# Questions Around a Phenylalanine: Nanobody Substitutions Against a DUF4760 Protein

What should a binder offer a phenylalanine that sits near the end of a helix, with a tyrosine beside it and more aromatic residues close by? That phenylalanine is the centre of the site on our target, a DUF4760 domain-containing protein from Paracoccaceae. The binder is a nanobody, a single antibody domain that reaches its target mostly through three loops, CDR1, CDR2 and CDR3. Everything shown here, structures and outcomes alike, is computed; nothing has been measured.

The target's sequence: MSDLFSRLGSPEWQWIWAALQTFTLIGGFYFVIRQIRLAQVQNSISHLNFFREIWISPAILRARRSFNAAPVVADGEIRAHEDVMCLFFNDIGIAIRTGQVDKVHVVRFFGFFVEGYWLLMSEQIQRCRDRASDPSIYGSFERLYEIVIQENERYGLGTLTASRLGMFVKEEAALANFYLDAPA

The nanobody we begin with: QVQLVESGGGSVQAGGSLRLSCAASGSTVDIAVTGWYRQAPGKQRELVAAISSFAFTNYADFVKGRFTISRDNAKNTVYLQMNSLKPEDTAVYYCKARVIDPDDDGENSSYWGQGTQVTVSS

Modelled complex:
Amino acid sequence: MSDLFSRLGSPEWQWIWAALQTFTLIGGFYFVIRQIRLAQVQNSISHLNFFREIWISPAILRARRSFNAAPVVADGEIRAHEDVMCLFFNDIGIAIRTGQVDKVHVVRFFGFFVEGYWLLMSEQIQRCRDRASDPSIYGSFERLYEIVIQENERYGLGTLTASRLGMFVKEEAALANFYLDAPA
Amino acid sequence: QVQLVESGGGSVQAGGSLRLSCAASGSTVDIAVTGWYRQAPGKQRELVAAISSFAFTNYADFVKGRFTISRDNAKNTVYLQMNSLKPEDTAVYYCKARVIDPDDDGENSSYWGQGTQVTVSS
């Protein structure tokens, strides 16, 4: 009985062991590649979820609400709530450029807000750039807006009117207050 | 003024499903966001899910993947589909709506329903 198993080292079985080694190496290589791909996907999902969590944080909600109480005045002096919002979208724009998040998911989740806040802030940002002699201020936010507009051409979204921007600000305040005014 | 009427509550076995409805009436065109809170006995009300007029959705961590919020604009109704229900989901579920006030954005812009009981048996 044990003689049958001892023959597994014979020359005719050496070919079979070589084939098994080859398939094991190929399988191991495939497994490593799959692990790298899974880690890349998990990293992208984590970055998107990070921005989604921040979007409803009390600090961001207060900044979103503050645009109603303190309308943007295009004087080139960036207010604290304006800087908070511009930095939030600038960081998303950087995350897209560096491949940390998928631009299609960003446009689906944030596209409406990116358009609204860019249109509110664009003149103010330009004046800030002029005063500082620095055209790169919030440059990744501007790039994010361009991505959103390119993706939204398929869905028929256009430039917002002044009256629609006023309603956008009131909608954002109502949304922020919904979360901030949670019952005691 | 906005009035909210919840429906679809009841008793169900663990693992079962329920669909809650929040029907809005009155001056509903200005509703910016509608959502669901729940309150278990002896606990504070907590957010379950919310949906904005732009269909932007938000879910509490404890209901992720089990509940889905949706809106039917033609009926002015917001739905909460609750699947894979657990005994800890037992609570009174309240609908809340926040309106855009074109003249004022004060606290009186929020409206609550009367609540609907959800009971999940083990």

Residues are numbered sequentially along each chain as shown, not by an antibody scheme. The central phenylalanine is the target's Phe178, and its neighbour is Tyr179. In the starting model, the binder's Val33, Tyr37, Ala50, Lys96 and Arg98 all touch Phe178. Around it lie the target's Trp55, Phe109, Phe112 and Phe113, the charged pair Lys170 and Glu171, and, in a loop, Asp181 and Pro183. Each round alters the reference, meaning the best design so far.

## I100H

Ile100 is in the binder's CDR3. What happens if its greasy side chain becomes a histidine ring?

I100H is predicted to be harmful, so the starting design stays the reference. Ile100 packs against the target's Lys170 and Glu171, whereas with His100 the model no longer settles on a placement for the binder. A likely reason is polarity: histidine is less suited than isoleucine to a contact made by packing alone.

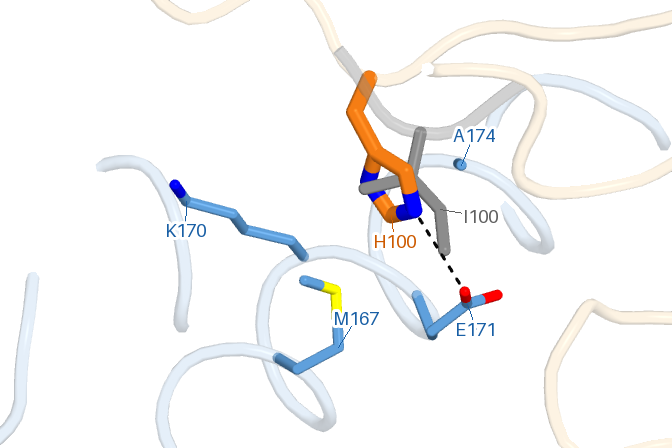
Close-up of I100H, with the old side chain in gray, the new one in orange and the target's Met167, Lys170, Glu171 and Ala174 in blue. These views use one predicted model apiece and draw its polar contacts as dashes; some don't hold up in repeat predictions, and the text doesn't count them.

## F54S, R98Y and D105P

Now three substitutions arrive together: F54S in CDR2, with R98Y and D105P in CDR3. Can the binder absorb them all?

The trio is predicted to be harmful, and the reference is unchanged. Before the change, Phe54 packs on the target's Phe112, Phe113 and Glu171. Arg98 packs on Ala174, Asn177 and Phe178 and forms a salt bridge with Asp181, while Asp105 has no steady contact. Afterwards the binding pose is too uncertain to read. Losing the positive charge opposite Asp181 may contribute, but this round can't divide the blame.

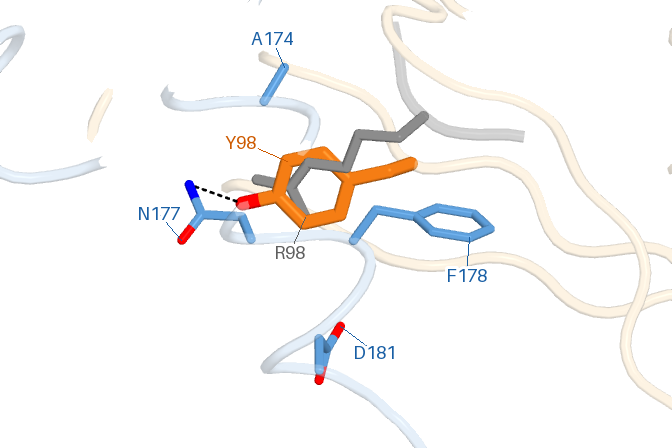
Close-up of R98Y, with the target's Ala174, Asn177, Phe178 and Asp181.

## S52R, F54V and I100E

What if CDR2 takes S52R and F54V while CDR3 takes I100E?

This combination is also predicted to be harmful, and the starting design remains the reference. Ser52 only grazes the target's Leu175, Phe54 packs on Phe112, Phe113 and Glu171, and Ile100 lies against Lys170 and Glu171. With all three replaced, the model offers no placement it trusts. One suspect is the new acid at position 100, which would arrive close to the target's own acid, Glu171. With three changes at once, that stays a guess.

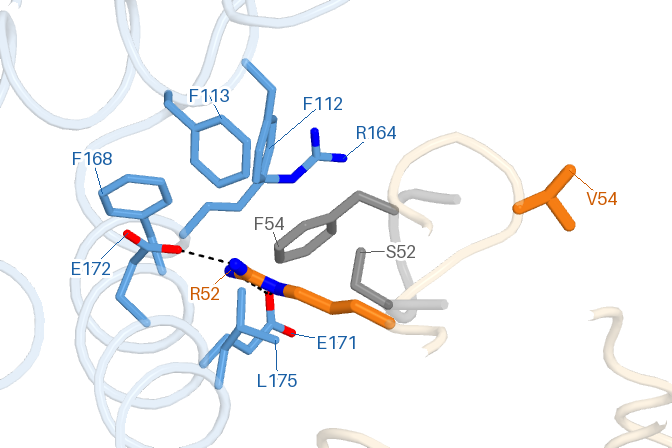
Close-up of S52R and F54V, with the target's Phe112, Phe113, Arg164, Phe168, Glu171, Glu172 and Leu175.

## V33I

Val33, in CDR1, packs on Phe178. Does one extra carbon, in V33I, matter there?

It does: V33I is predicted to be helpful, and it becomes the new reference. Val33 touches Phe178 alone, while Ile33 packs on Leu175, Phe178 and Tyr179. The inference is simple: a slightly larger greasy side chain covers more of a greasy surface.

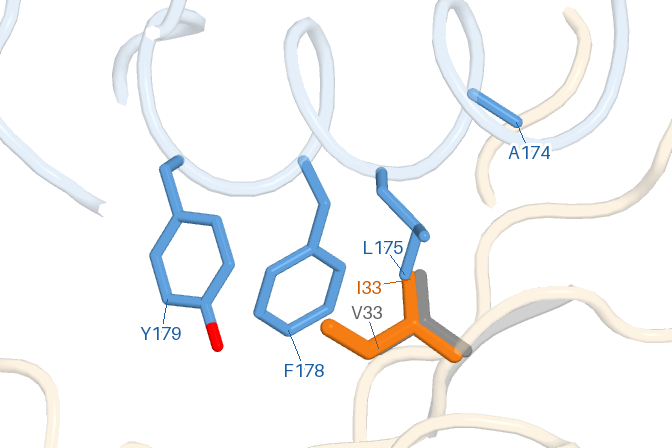
Close-up of V33I, with the target's Ala174, Leu175, Phe178 and Tyr179.

## R98Y

Recall the CDR3 arginine that changed in company. What does R98Y do by itself, on the reference that carries Ile33?

Alone, R98Y is predicted to be severely harmful, and the reference holds. Arg98 packs on the target's Ala174, Asn177 and Phe178 and pairs its charge with Asp181; with Tyr98, the model loses confidence in the whole arrangement. Tyrosine can still offer an aromatic surface but carries no positive charge, so the missing partner for Asp181 is the probable cause.

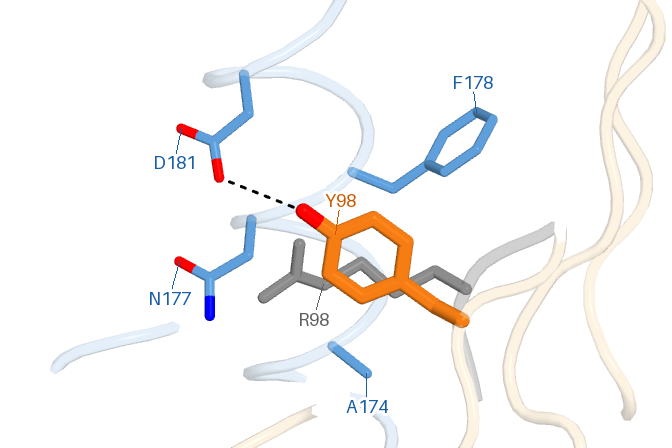
Close-up of R98Y, with the target's Ala174, Asn177, Phe178 and Asp181.

## I33L

Leucine and isoleucine contain the same atoms, arranged differently. Should CDR1 care about I33L?

Surprisingly, it's predicted to be severely harmful, and Ile33 stays in the reference. Ile33 packs on the target's Leu175, Phe178 and Tyr179, but the Leu33 version yields no reliable pose to compare. Neither size nor greasiness can explain this, since the two side chains match in both. That leaves shape as a suspect, though no contact confirms it.

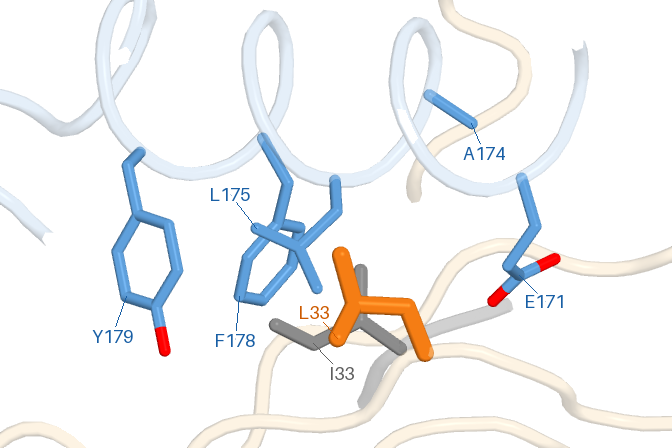
Close-up of I33L, with the target's Glu171, Ala174, Leu175, Phe178 and Tyr179.

## V99I

Next to Arg98 in CDR3 is Val99. Would a little more bulk, V99I, gain anything?

V99I is predicted to be harmless, with no real change either way, so the reference keeps Val99. Both side chains make only a glancing approach to the target's Ala174. A residue this marginal to the interface probably has little to win or lose from one more carbon.

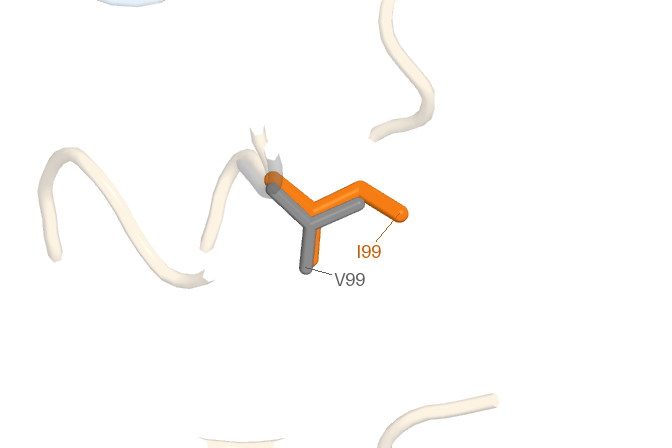
Close-up of V99I, where no target residue is close enough to be drawn.

## D30Y, D105T and N108S

Three binder residues without a steady target contact change together: D30Y in CDR1, and D105T and N108S in CDR3. Can idle positions be put to work?

Together they're predicted to be helpful, and all three enter the reference alongside Ile33. Tyr30 now packs on the target's Met167 and Glu171 and hydrogen-bonds to Glu171. Thr105 comes only fleetingly near Lys170, as Ser108 does near Ala174 and Asn177. There are costs too: Tyr37 and Trp112 of the binder both let go of Pro183. Tyr30 makes the most visible new contacts, perhaps because its ring is large and also polar at its tip, but nothing here isolates its share.

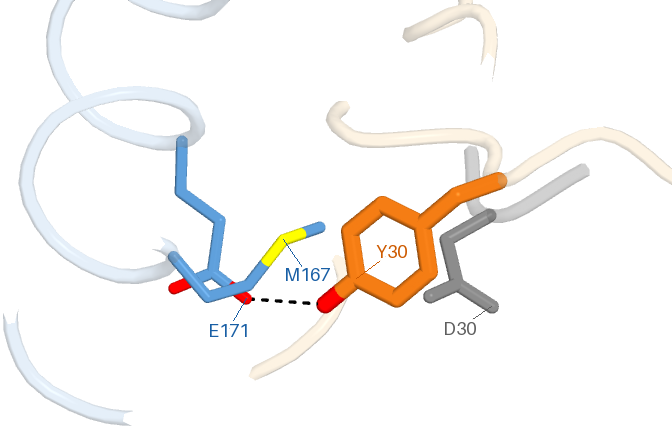
Close-up of D30Y, with the target's Met167 and Glu171.

## I33A, S53R and F56E

Suppose CDR1 shrinks with I33A while CDR2 gains two charges, S53R and F56E. Is that a fair exchange?

The set is predicted to be harmful, and the reference stands. One part does what its charge suggests: Arg53 forms a salt bridge with the target's Glu171, which Ser53 merely brushed. But Ala33 reaches only Phe178, where Ile33 also packed on Leu175 and Tyr179, and Glu56 keeps Phe113 while giving up Trp55. The likely reading is that lost greasy contact outweighs the new charge pair, although the three effects aren't separated.

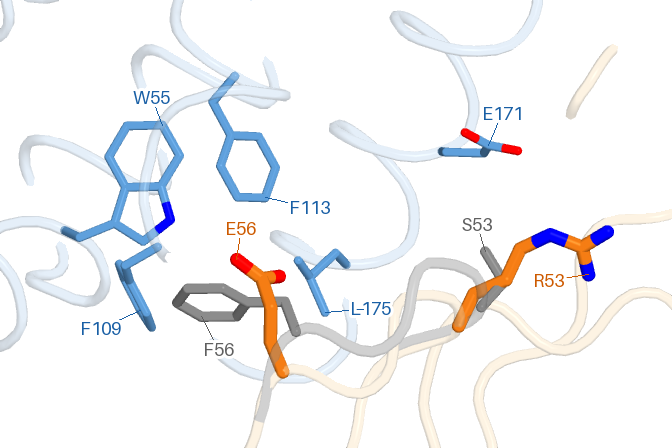
Close-up of F56E and S53R, with the target's Trp55, Phe109, Phe113, Glu171 and Leu175.

## F54S

Phe54 in CDR2 was earlier replaced only in company. How much does the interface miss it when F54S comes alone?

Hardly at all: F54S is predicted to be harmless, and the reference keeps Phe54. In the reference, Phe54 packs on the target's Phe112, Phe113 and Leu175; Ser54 retains only Phe112. Meanwhile the binder's Ser52 takes up packing on Leu175, though Ala50 loses Tyr179. Perhaps Ser52's new contact makes up part of the loss.

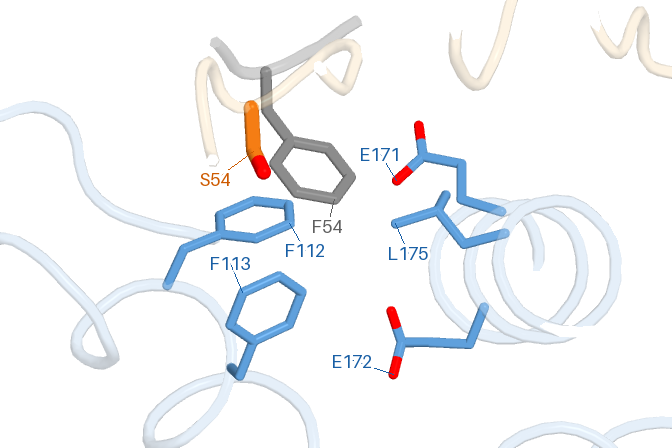
Close-up of F54S, with the target's Phe112, Phe113, Glu171, Glu172 and Leu175.

## I33V, A50D and I100L

What if I33V, A50D and I100L are made at once, in CDR1, CDR2 and CDR3?

The result is predicted to be severely harmful, and none of the three is kept. In the reference, Ile33 packs on the target's Leu175, Phe178 and Tyr179, Ala50 on Phe178 and Tyr179, and Ile100 on Lys170, Glu171 and Ala174. The altered binder has no dependable pose. A negative charge at position 50, facing two aromatic residues, looks like the boldest of the changes, but the blame can't be assigned.

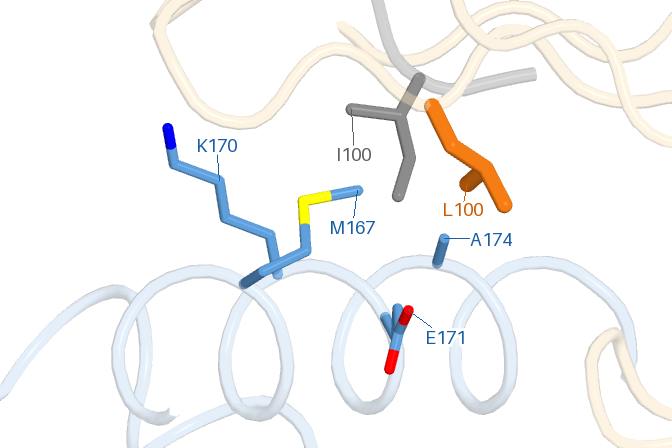
Close-up of I100L, with the variant laid onto the earlier design's pose and the target's Met167, Lys170, Glu171 and Ala174 shown.

## Y30K

Tyr30 sits close to the acidic Glu171. Wouldn't a lysine, Y30K, suit that acid even better?

No, Y30K is predicted to be harmful, and Tyr30 remains in the reference. Lys30 does form a salt bridge with the target's Glu171, but it also brings its positive charge close to Arg164 and loses Tyr30's packing on Met167. The inference is that one attraction doesn't repay a repulsion and a lost greasy contact.

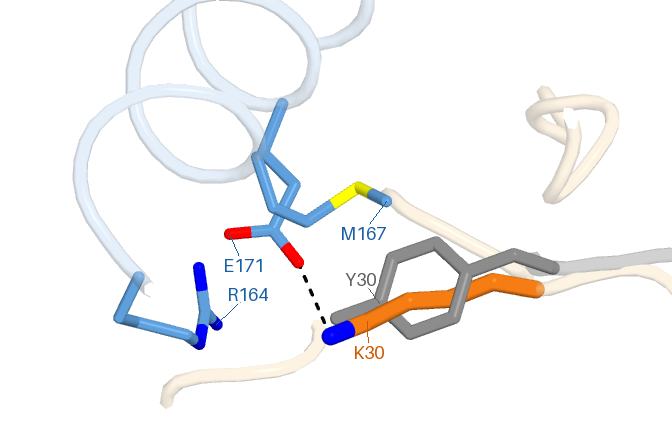
Close-up of Y30K, with the target's Arg164, Met167 and Glu171.

## F56W

Phe56 in CDR2 faces an aromatic patch. What does an even larger aromatic side chain, F56W, do?

F56W is predicted to be strongly helpful, and it joins the reference. Phe56 packs on the target's Trp55 and Phe113; Trp56 holds both and adds Phe109 and Tyr179. Nearby, the binder's Ser53 gains a hydrogen bond to Glu171. The bigger aromatic surface probably suits a patch that is itself aromatic.

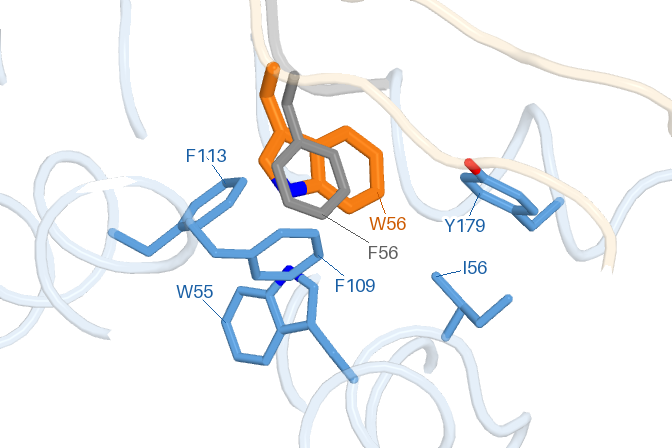
Close-up of F56W, with the target's Trp55, Ile56, Phe109, Phe113 and Tyr179.

## G106A

Gly106 in CDR3 passes near the target's Asn68 and Lys170. Does adding a methyl group, G106A, help it to hold on?

The substitution is predicted to be harmless, and Gly106 stays in the reference. The glycine's light touches on Asn68 and Lys170 give way to no steady contact at all. So little was resting on this position that its loss seems to cost nothing noticeable.

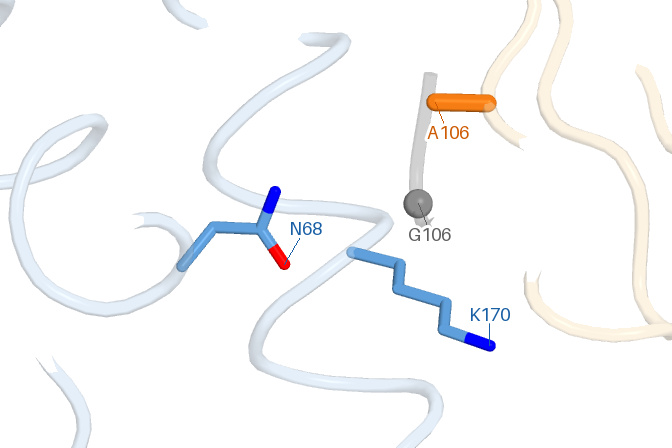
Close-up of G106A, with the target's Asn68 and Lys170.

## G35R

Gly35, in CDR1, comes just within reach of Phe178. Is there room for an arginine, G35R?

Apparently not: G35R is predicted to be severely harmful, and the reference is untouched. Gly35 has only a faint contact with Phe178, and with Arg35 the model can't place the binder with confidence. The probable reason is size, since a long, charged side chain replaces none at all beside the site's central residue.

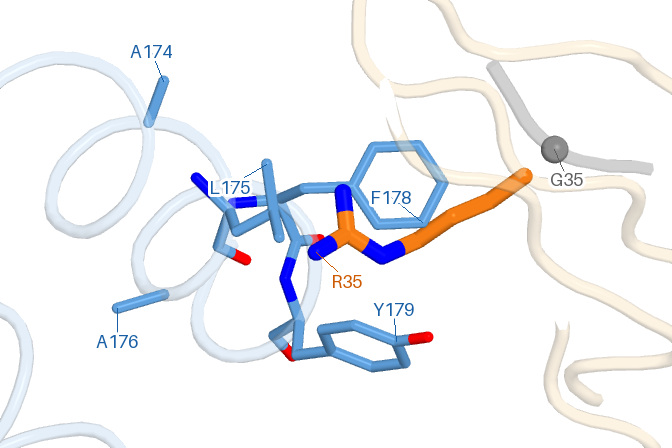
Close-up of G35R, with the variant laid onto the earlier design's pose and the target's Ala174, Leu175, Ala176, Phe178 and Tyr179 shown.

## S52P

Ser52 in CDR2 now packs on Leu175. Can proline, S52P, do the same job?

It keeps the job, yet S52P is predicted to be severely harmful, and Ser52 stays in the reference. Pro52 still packs on the target's Leu175. Around it, however, Ser53 loses its hydrogen bond to Glu171, Leu47 loses Phe178 and Trp56 loses Tyr179, while Ala50, Ala55 and Trp56 pick up other packing. These mixed changes don't fully explain so large a drop.

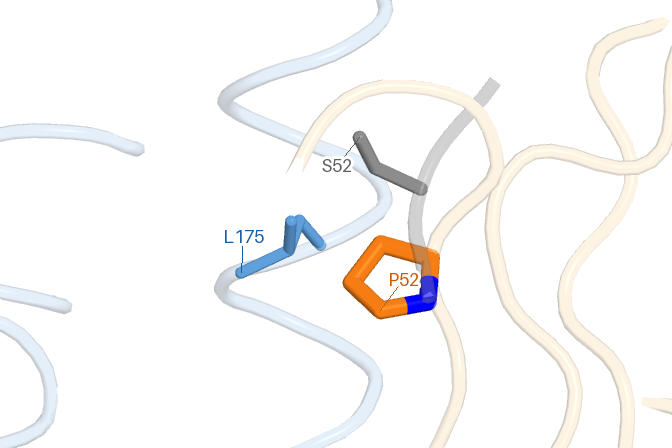
Close-up of S52P, with the target's Leu175.

## K96V

Lys96 in CDR3 packs on Phe178, and its side chain also hydrogen-bonds to that residue's backbone. What if K96V removes the bond but keeps some grease?

K96V is predicted to be harmless, and the reference retains Lys96. Val96 still packs on Phe178, without the hydrogen bond. Elsewhere Tyr37 exchanges Phe178 for Ala182, Ile33 loses Tyr179 and Ser52 loses Leu175. Perhaps the packing that remains on Phe178 is enough to offset the missing bond.

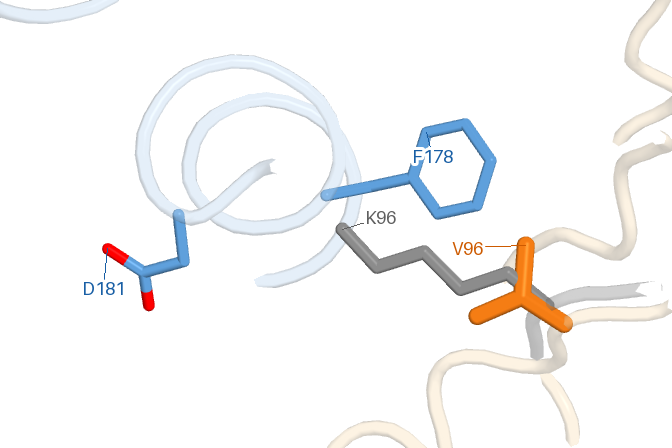
Close-up of K96V, with the target's Phe178 and Asp181.

## The design that remains

The best design is the reference carrying D30Y, V33I, F56W, D105T and N108S. Compared with the starting nanobody, this set is predicted to be strongly helpful, and the model is confident of its interface.

Its sequence: QVQLVESGGGSVQAGGSLRLSCAASGSTVYIAITGWYRQAPGKQRELVAAISSFAWTNYADFVKGRFTISRDNAKNTVYLQMNSLKPEDTAVYYCKARVIDPDDTGESSSYWGQGTQVTVSS

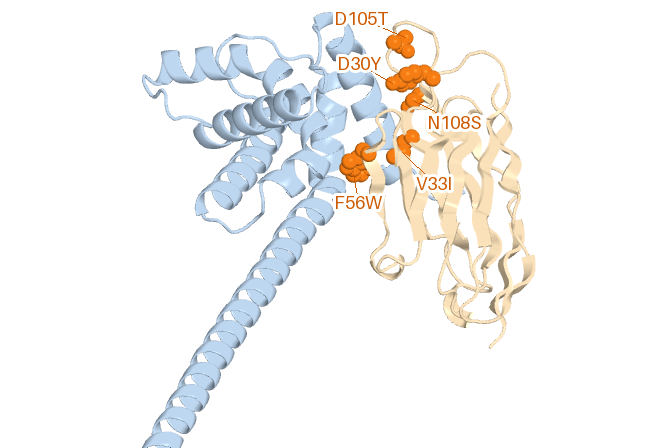
The whole final complex, with the target in pale blue, the binder in pale orange and the side chains that differ from the start as orange spheres.

## What this target wants from a binder

So what do the predictions favor? First, greasy side chains of the right shape around Phe178. At position 33, isoleucine is preferred to valine and leucine; alanine also fared badly, but only in company. At position 56, facing Trp55, Phe109, Phe113 and Tyr179, they favor a large aromatic, with tryptophan ahead of phenylalanine. Glutamate there was part of a losing set.

Second, they favor charge only where it has a clear partner. Arginine at position 98, opposite Asp181, should stay. At position 30, tyrosine beats lysine, because Glu171 has Arg164 and Met167 for neighbours. Tyrosine's gain over the original aspartate came with two other substitutions, so its own share is unknown.

Third, isoleucine at position 100 is worth keeping: histidine alone is predicted to be harmful, while glutamate and leucine failed only in groups. Glycine at position 35 and serine at position 52 are also best left alone, avoiding arginine at the first and proline at the second.

Where is there freedom? Positions 54, 96, 99 and 106 each accept the single substitution tried there. If a design must change for other reasons, the predictions favor looking at these places first.